Student: The target is a HotDog ACOT-type domain-containing protein from Boreoeutheria: MAPSAEERTTIHELFLNTLDQKTVSFQSRVLPPNAVWMEKSKLKSLEICHPQERNIFNRIFGGFLMRKAYELGWTTACNFGGVRPFLVAVDDIMFQKPVEVGSFLFLSSQVCFTQGNYIQVRVHSEVASLHNKEHTTTNVFHFTFMSKNEVPLVFPRTYGKSMLYLDGQRHFNSMRASDTMIKDYLLKP

The starting minibinder is: GLQIITVRMVLLESERQKVAADEELQEKTDEAMLAEHARLMQAAAASGEKNVSVDFLFNPKDYVN

In silico complex, binder last:
Amino acid sequence: MAPSAEERTTIHELFLNTLDQKTVSFQSRVLPPNAVWMEKSKLKSLEICHPQERNIFNRIFGGFLMRKAYELGWTTACNFGGVRPFLVAVDDIMFQKPVEVGSFLFLSSQVCFTQGNYIQVRVHSEVASLHNKEHTTTNVFHFTFMSKNEVPLVFPRTYGKSMLYLDGQRHFNSMRASDTMIKDYLLKP
Amino acid sequence: GLQIITVRMVLLESERQKVAADEELQEKTDEAMLAEHARLMQAAAASGEKNVSVDFLFNPKDYVN
């Protein structure tokens, strides 16, 4: 999805905040205080889809993939924030690709956006075919975690990471909008 | 063509406060959210729905039992 005008301004400001004032160059980029490059947050895992994990449709039992993604995402947020985080929201985007028993499941997790105490983690799930090792995306999970402490800012170094940052921000904003709408509904006269 | 299903769950602020104060409740709440997510995912797949949005109240105590 292409960035909006506001999102382009956000990315521009992020890059300017990493500009080395001495060289006025993006090649010599410097993080502001209390900030971390997005790639430093990355964790990966490999899972084998065992027979006991299948569901009643002879596919991976519901929740197995989500549990593994949560574990990796929670660990990512825990390492990033330095304390045990709280899960407050989940967005699961399913690409309707069946996961066969015995398949290799590749998970990649990173912090894509932070604000205050909140840590937005993206977990990308791929399955490898046993026959040709071709990787196919099964899910993208967006976890919103909350830490008891304020957390560092996360900065994208590349255009690709900038798109992950914006996507993380969109999911965080959508979670906050949902929470606000639910609270407003409950408090209406 | 490619079908995409989206499932969203959000923990209420009132439940967040309770969970933050009680580590054991935090663990049970996480398990309850994961279990409910699995049920919604299976229901969405079985029904053939393209998008499932659950922008609604989630009360972990309703799902722990």

Tutor: Every structure and outcome here comes from computed predictions, not from measurement.

Student: Will the binder changes R8P and M9E let it engage the target more strongly?

Tutor: No, far less strongly, by prediction. In the binder's first strand, R8 forms a salt bridge with target D91 and a hydrogen bond with S174, while M9 pairs backbones with target V90. The variant has no reliable placement. Proline probably disrupts the strand, though glutamate may contribute.

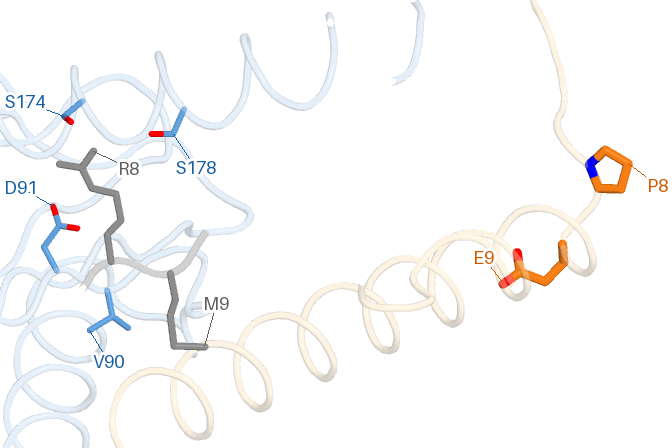
R8P and M9E are overlaid on the earlier pose, with old side chains gray, new ones orange, and target V90, D91, S174 and S178 blue. Here and below, any dashes link polar atoms that lie close in one sampled model; the text goes by what most predictions agree on, which may be fewer bonds.

Student: Can R8H alone out-bind the current lead, still the starting design?

Tutor: No, it is predicted to fall far short. No convincing complex forms. Histidine is shorter and mostly neutral, so it may lack arginine's reach toward target D91 and S174, though which contact matters is unclear.

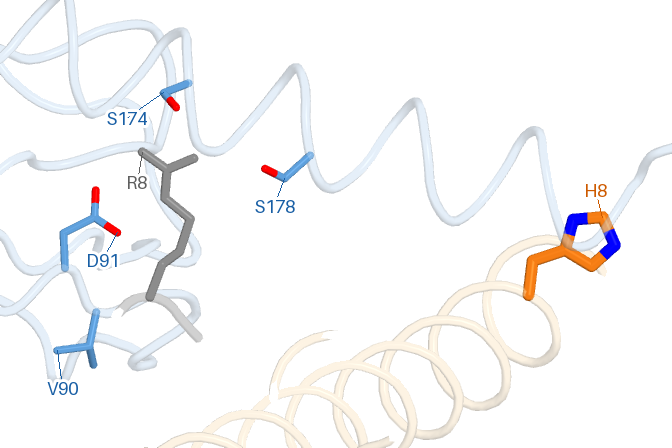
R8H is overlaid on the earlier pose near target D91 and S174.

Student: Describe the binding consequence of L40I with N51E.

Tutor: Improvement, as predicted, making this the current lead. Neither position, in the second helix and second strand respectively, holds a target contact before or after. Elsewhere, binder V10 gains packing with target A89 and binder E31 a salt bridge with target R67, while binder M41 leaves target G62. The effect seems indirect.

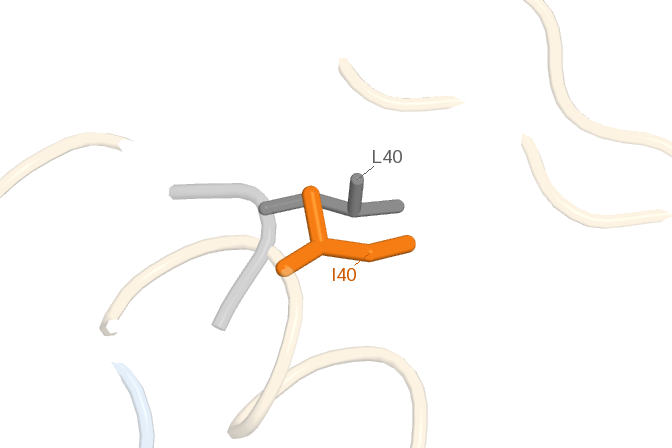
L40I is shown with no target residue close enough to draw.

Student: Does V10S with L34Y hurt or help binding?

Tutor: It hurts predicted binding badly. Binder V10 rests against target A89 and M175, and second-helix L34 against target M66, R67 and Y70. The variant cannot be placed reliably. Serine may sacrifice nonpolar packing, or tyrosine may crowd the helix.

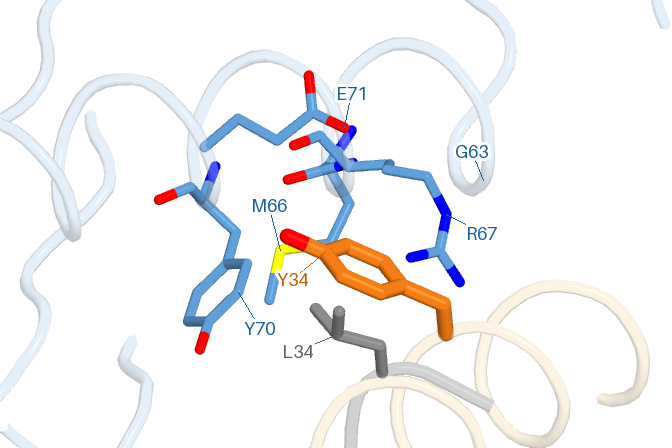
L34Y is overlaid on the earlier pose near target M66, R67 and Y70.

Student: Will E36K let the binder engage more strongly?

Tutor: Yes, far more strongly in the prediction, so it joins the current lead. Neither side chain at this second-helix position steadily touches the target. Binder R16 gains a hydrogen bond to target Y118 and binder D30 meets target F86, while binder M9 loses packing with target V90. Reversing the charge may improve the electrostatics or settle the helix.

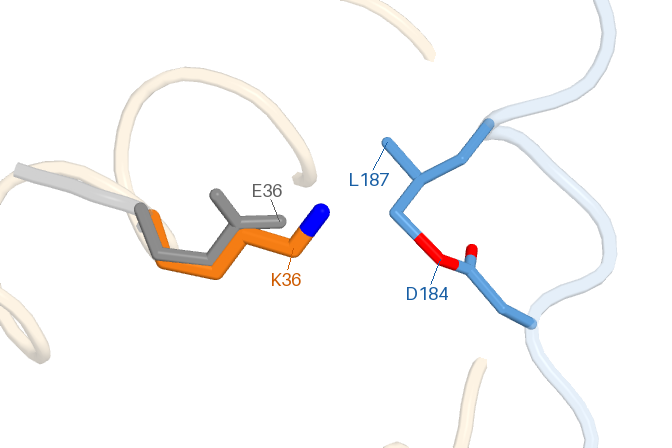
E36K is shown with target D184 and L187.

Student: Can L11Y with R16Y out-bind the current lead?

Tutor: No, its computed binding falls far short. In the first strand, Y11 keeps the backbone bond to target V88 but loses leucine's contact with target F86. In the first helix, Y16 reaches target M146 but gives up the bond to Y118. Either loss could matter.

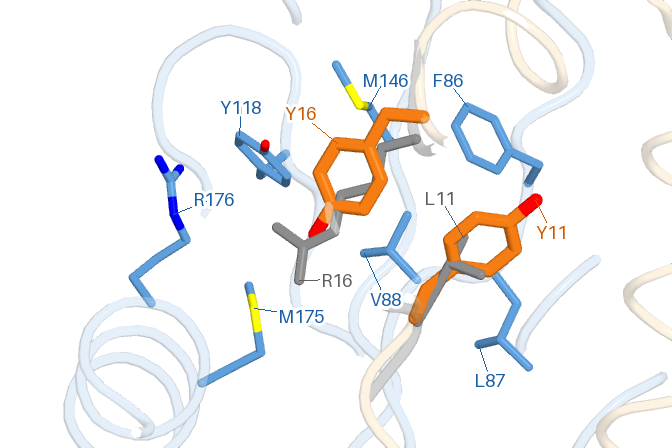
L11Y and R16Y appear with target F86, V88, Y118 and M146.

Student: What does I5Y with V54K mean for binding?

Tutor: Decline, and a large predicted one. First-strand Y5 retains isoleucine's backbone bond and packing with target M94, and second-strand position 54 has no lasting contact either way. The contacts don't explain this result.

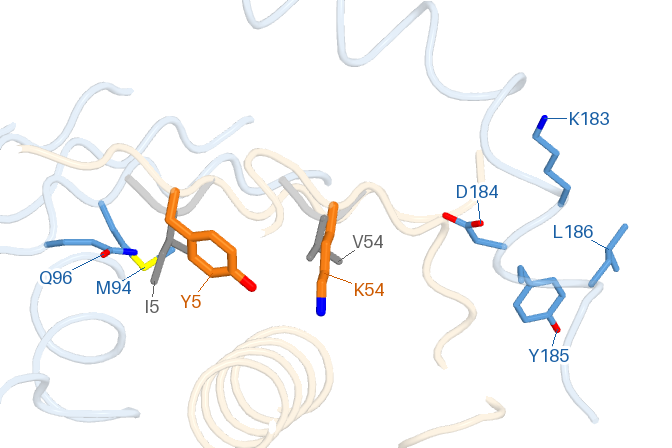
I5Y and V54K appear with target M94, Q96 and K183 through L186.

Student: Does R8W with L34Y hurt or help?

Tutor: It is predicted to hurt greatly. Binder R8 had engaged target D91 and S174, and binder L34 target M66 and Y70; now no dependable arrangement emerges. Bulky rings may fit poorly, but since replacing R8 alone is already costly, we cannot single out L34Y.

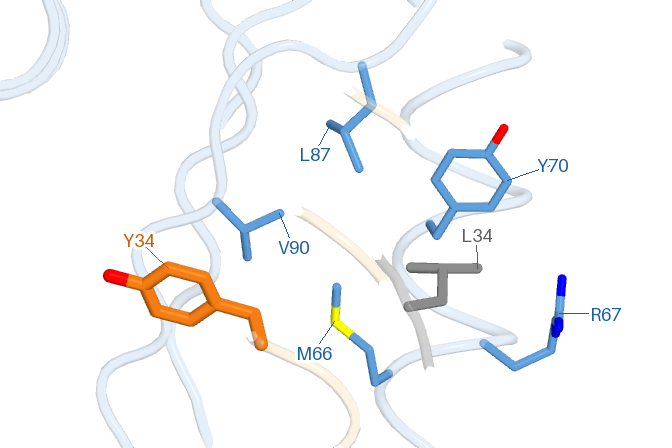
L34Y is overlaid on the earlier pose beside target M66, R67, Y70, L87 and V90.

Student: Will M9W with F56K make the binder engage more strongly?

Tutor: No, much less strongly, as modelled. Binder W9 keeps the backbone bond to target V90 and adds packing there. Second-strand F56 grazes target I182, whereas K56 has no stable contact. Losing that aromatic side chain might destabilize the binder's own fold, but this trial cannot separate the changes.

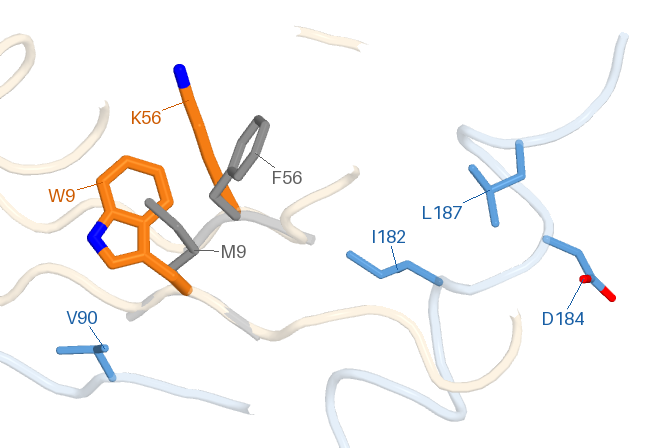
M9W and F56K appear with target V90, I182, D184 and L187.

Student: Can I5V with V19P out-bind the current lead?

Tutor: No, the prediction is a tie, and neither change is kept. Binder V5, branched and strand-friendly like isoleucine, preserves the contacts with target M94. First-helix P19 loses valine's contact with target F86. Binder R8's salt bridge and R16's bond to target Y118 also disappear, suggesting neither is indispensable.

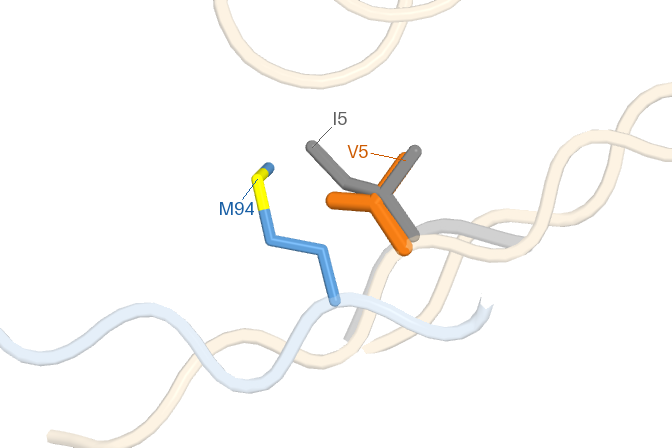
I5V is shown beside target M94.

Student: Give me a verdict on the effect of L11F with A20Q.

Tutor: Decline, predicted to be steep. Binder F11 holds target V88 but loses F86, which first-helix Q20 still touches as alanine did. The binder shifts, and its V10 leaves target A89. As with tyrosine, a ring at position 11 may fit less well than leucine.

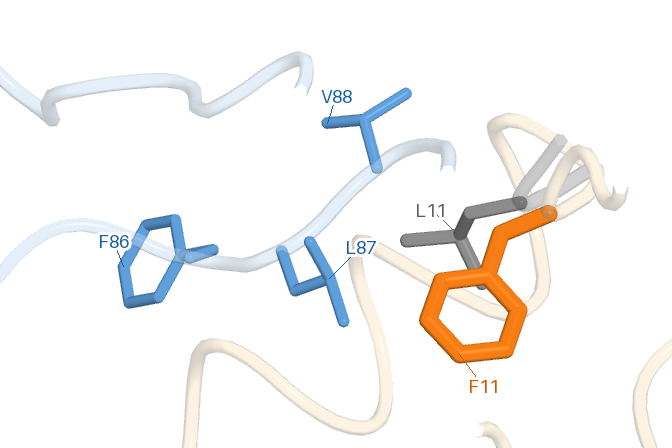
L11F is shown with target F86, L87 and V88.

Student: Does V7S with V19S hurt or help?

Tutor: It hurts, according to the prediction. Binder S7 keeps the backbone bond to target D92, and binder S19 still meets target F86, but binder L11 and D30 both lose that ring. Serine favors strands less than valine does, which might loosen the first strand.

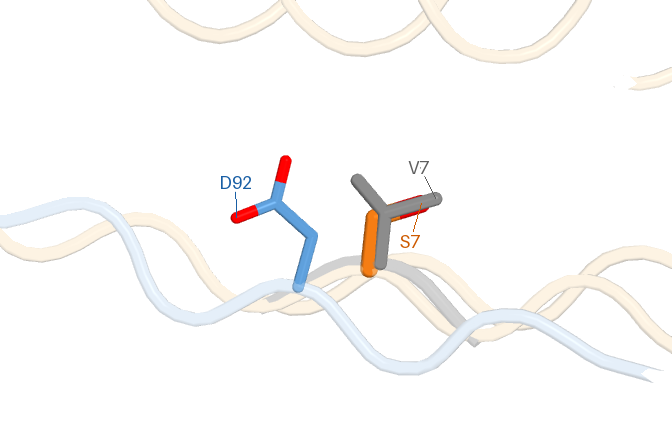
V7S is shown beside target D92.

Student: Will L11K with E31Q let the binder engage more strongly?

Tutor: No, it is expected to bind far less strongly. No trustworthy pose emerges. Lysine puts a charge where leucine lay against nonpolar target F86 and V88, and glutamine removes the charge that paired with target R67. Both are plausible costs.

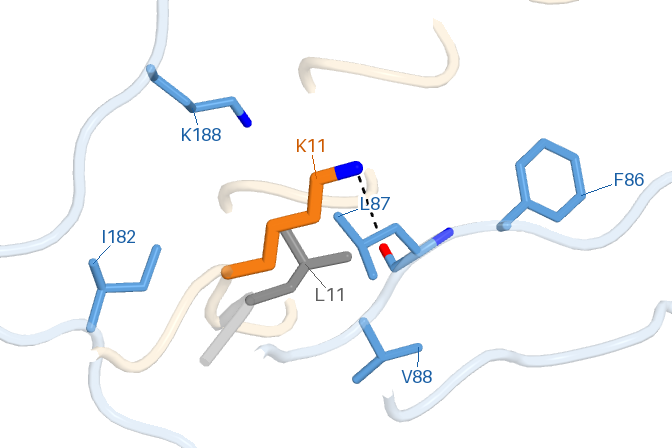
L11K is overlaid on the earlier pose near target F86, L87 and V88.

Student: Can M33L with A44V out-bind the current lead?

Tutor: No, it ties in predicted binding, so the current lead stays. In the second helix, M33 presses against target L87, while L33 only brushes target L87 and V90. Position 44 has no firm contact either way. Leucine seems an adequate nonpolar substitute.

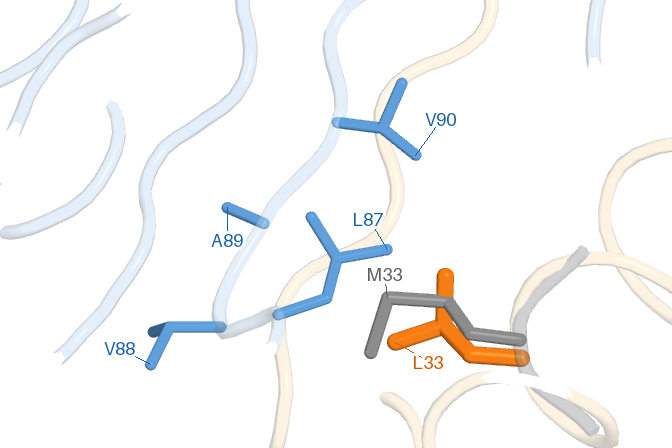
M33L appears with target L87, V88, A89 and V90.

Student: What follows from L2P with S53E?

Tutor: Improvement in predicted binding, and both changes enter the current lead. In the binder's opening loop, P2 touches target K97, where leucine touched target F95. Second-strand position 53 makes no consistent contact before or after. Proline may stiffen the loop, but either change could be responsible.

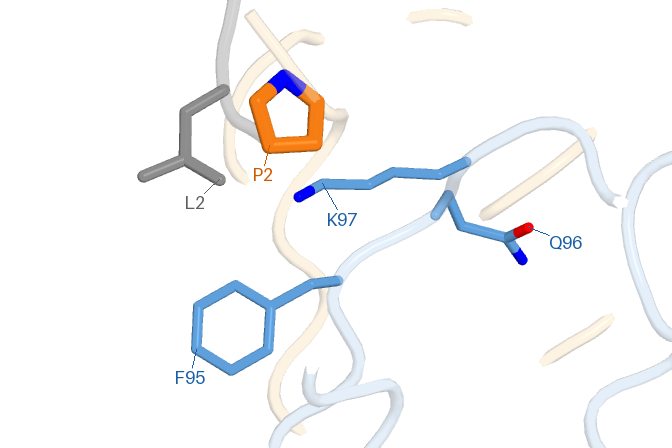
L2P appears with target F95, Q96 and K97.

Student: Does A20G with L57F hurt or help?

Tutor: Neither, by prediction, so they are not carried forward. Second-strand F57 lies against target S178, M181 and I182, where leucine only skimmed I182. Binder G20, lacking alanine's methyl group, nearly loses target F86. Gain and loss may cancel.

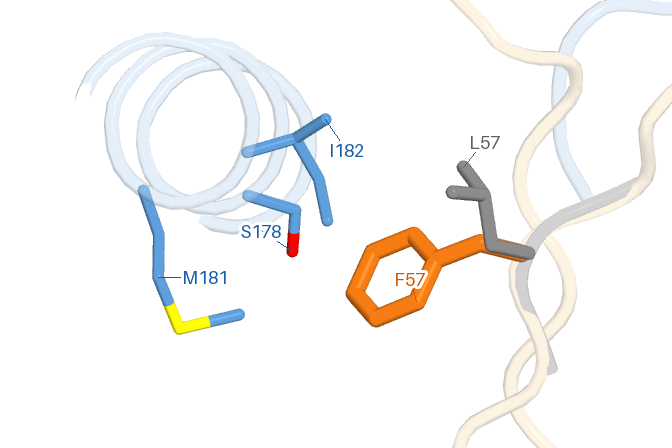
L57F appears with target S178, M181 and I182.

Student: Which design ranks best overall?

Tutor: The one carrying L2P, E36K, L40I, N51E and S53E, predicted to bind far better than the start: GPQIITVRMVLLESERQKVAADEELQEKTDEAMLAKHARIMQAAAASGEKEVEVDFLFNPKDYVN

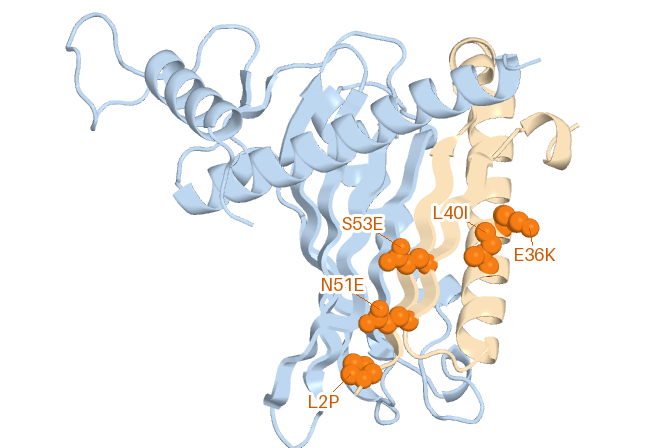
The final complex shows the target in pale blue and the binder in pale orange, with side chains that differ from the start as orange spheres.

Student: What does this target want from a binder?

Tutor: The predictions favor a strand whose positions 3, 5, 7, 9 and 11 pair backbones with target Q96, M94, D92, V90 and V88. They favor arginine at 8, although it has no steady contact in the final model, and apparently aliphatic side chains at 5, 7, 10 and 11. Binder L11, V19 and A20 gather around target F86. Along the second helix, nonpolar M33, L34 and M41 cover target L87, M66 and M94, while binder D30, E31 and H37 supply polar partners for target Y70, R67 and D92. Away from direct contact, lysine is preferred to glutamate at 36.

They disfavor histidine at 8. With less certainty, because the changes come in pairs, they also disfavor proline or serine within the pairing strand, rings or charge at 11, tyrosine at 34, and lysine at 54 or 56.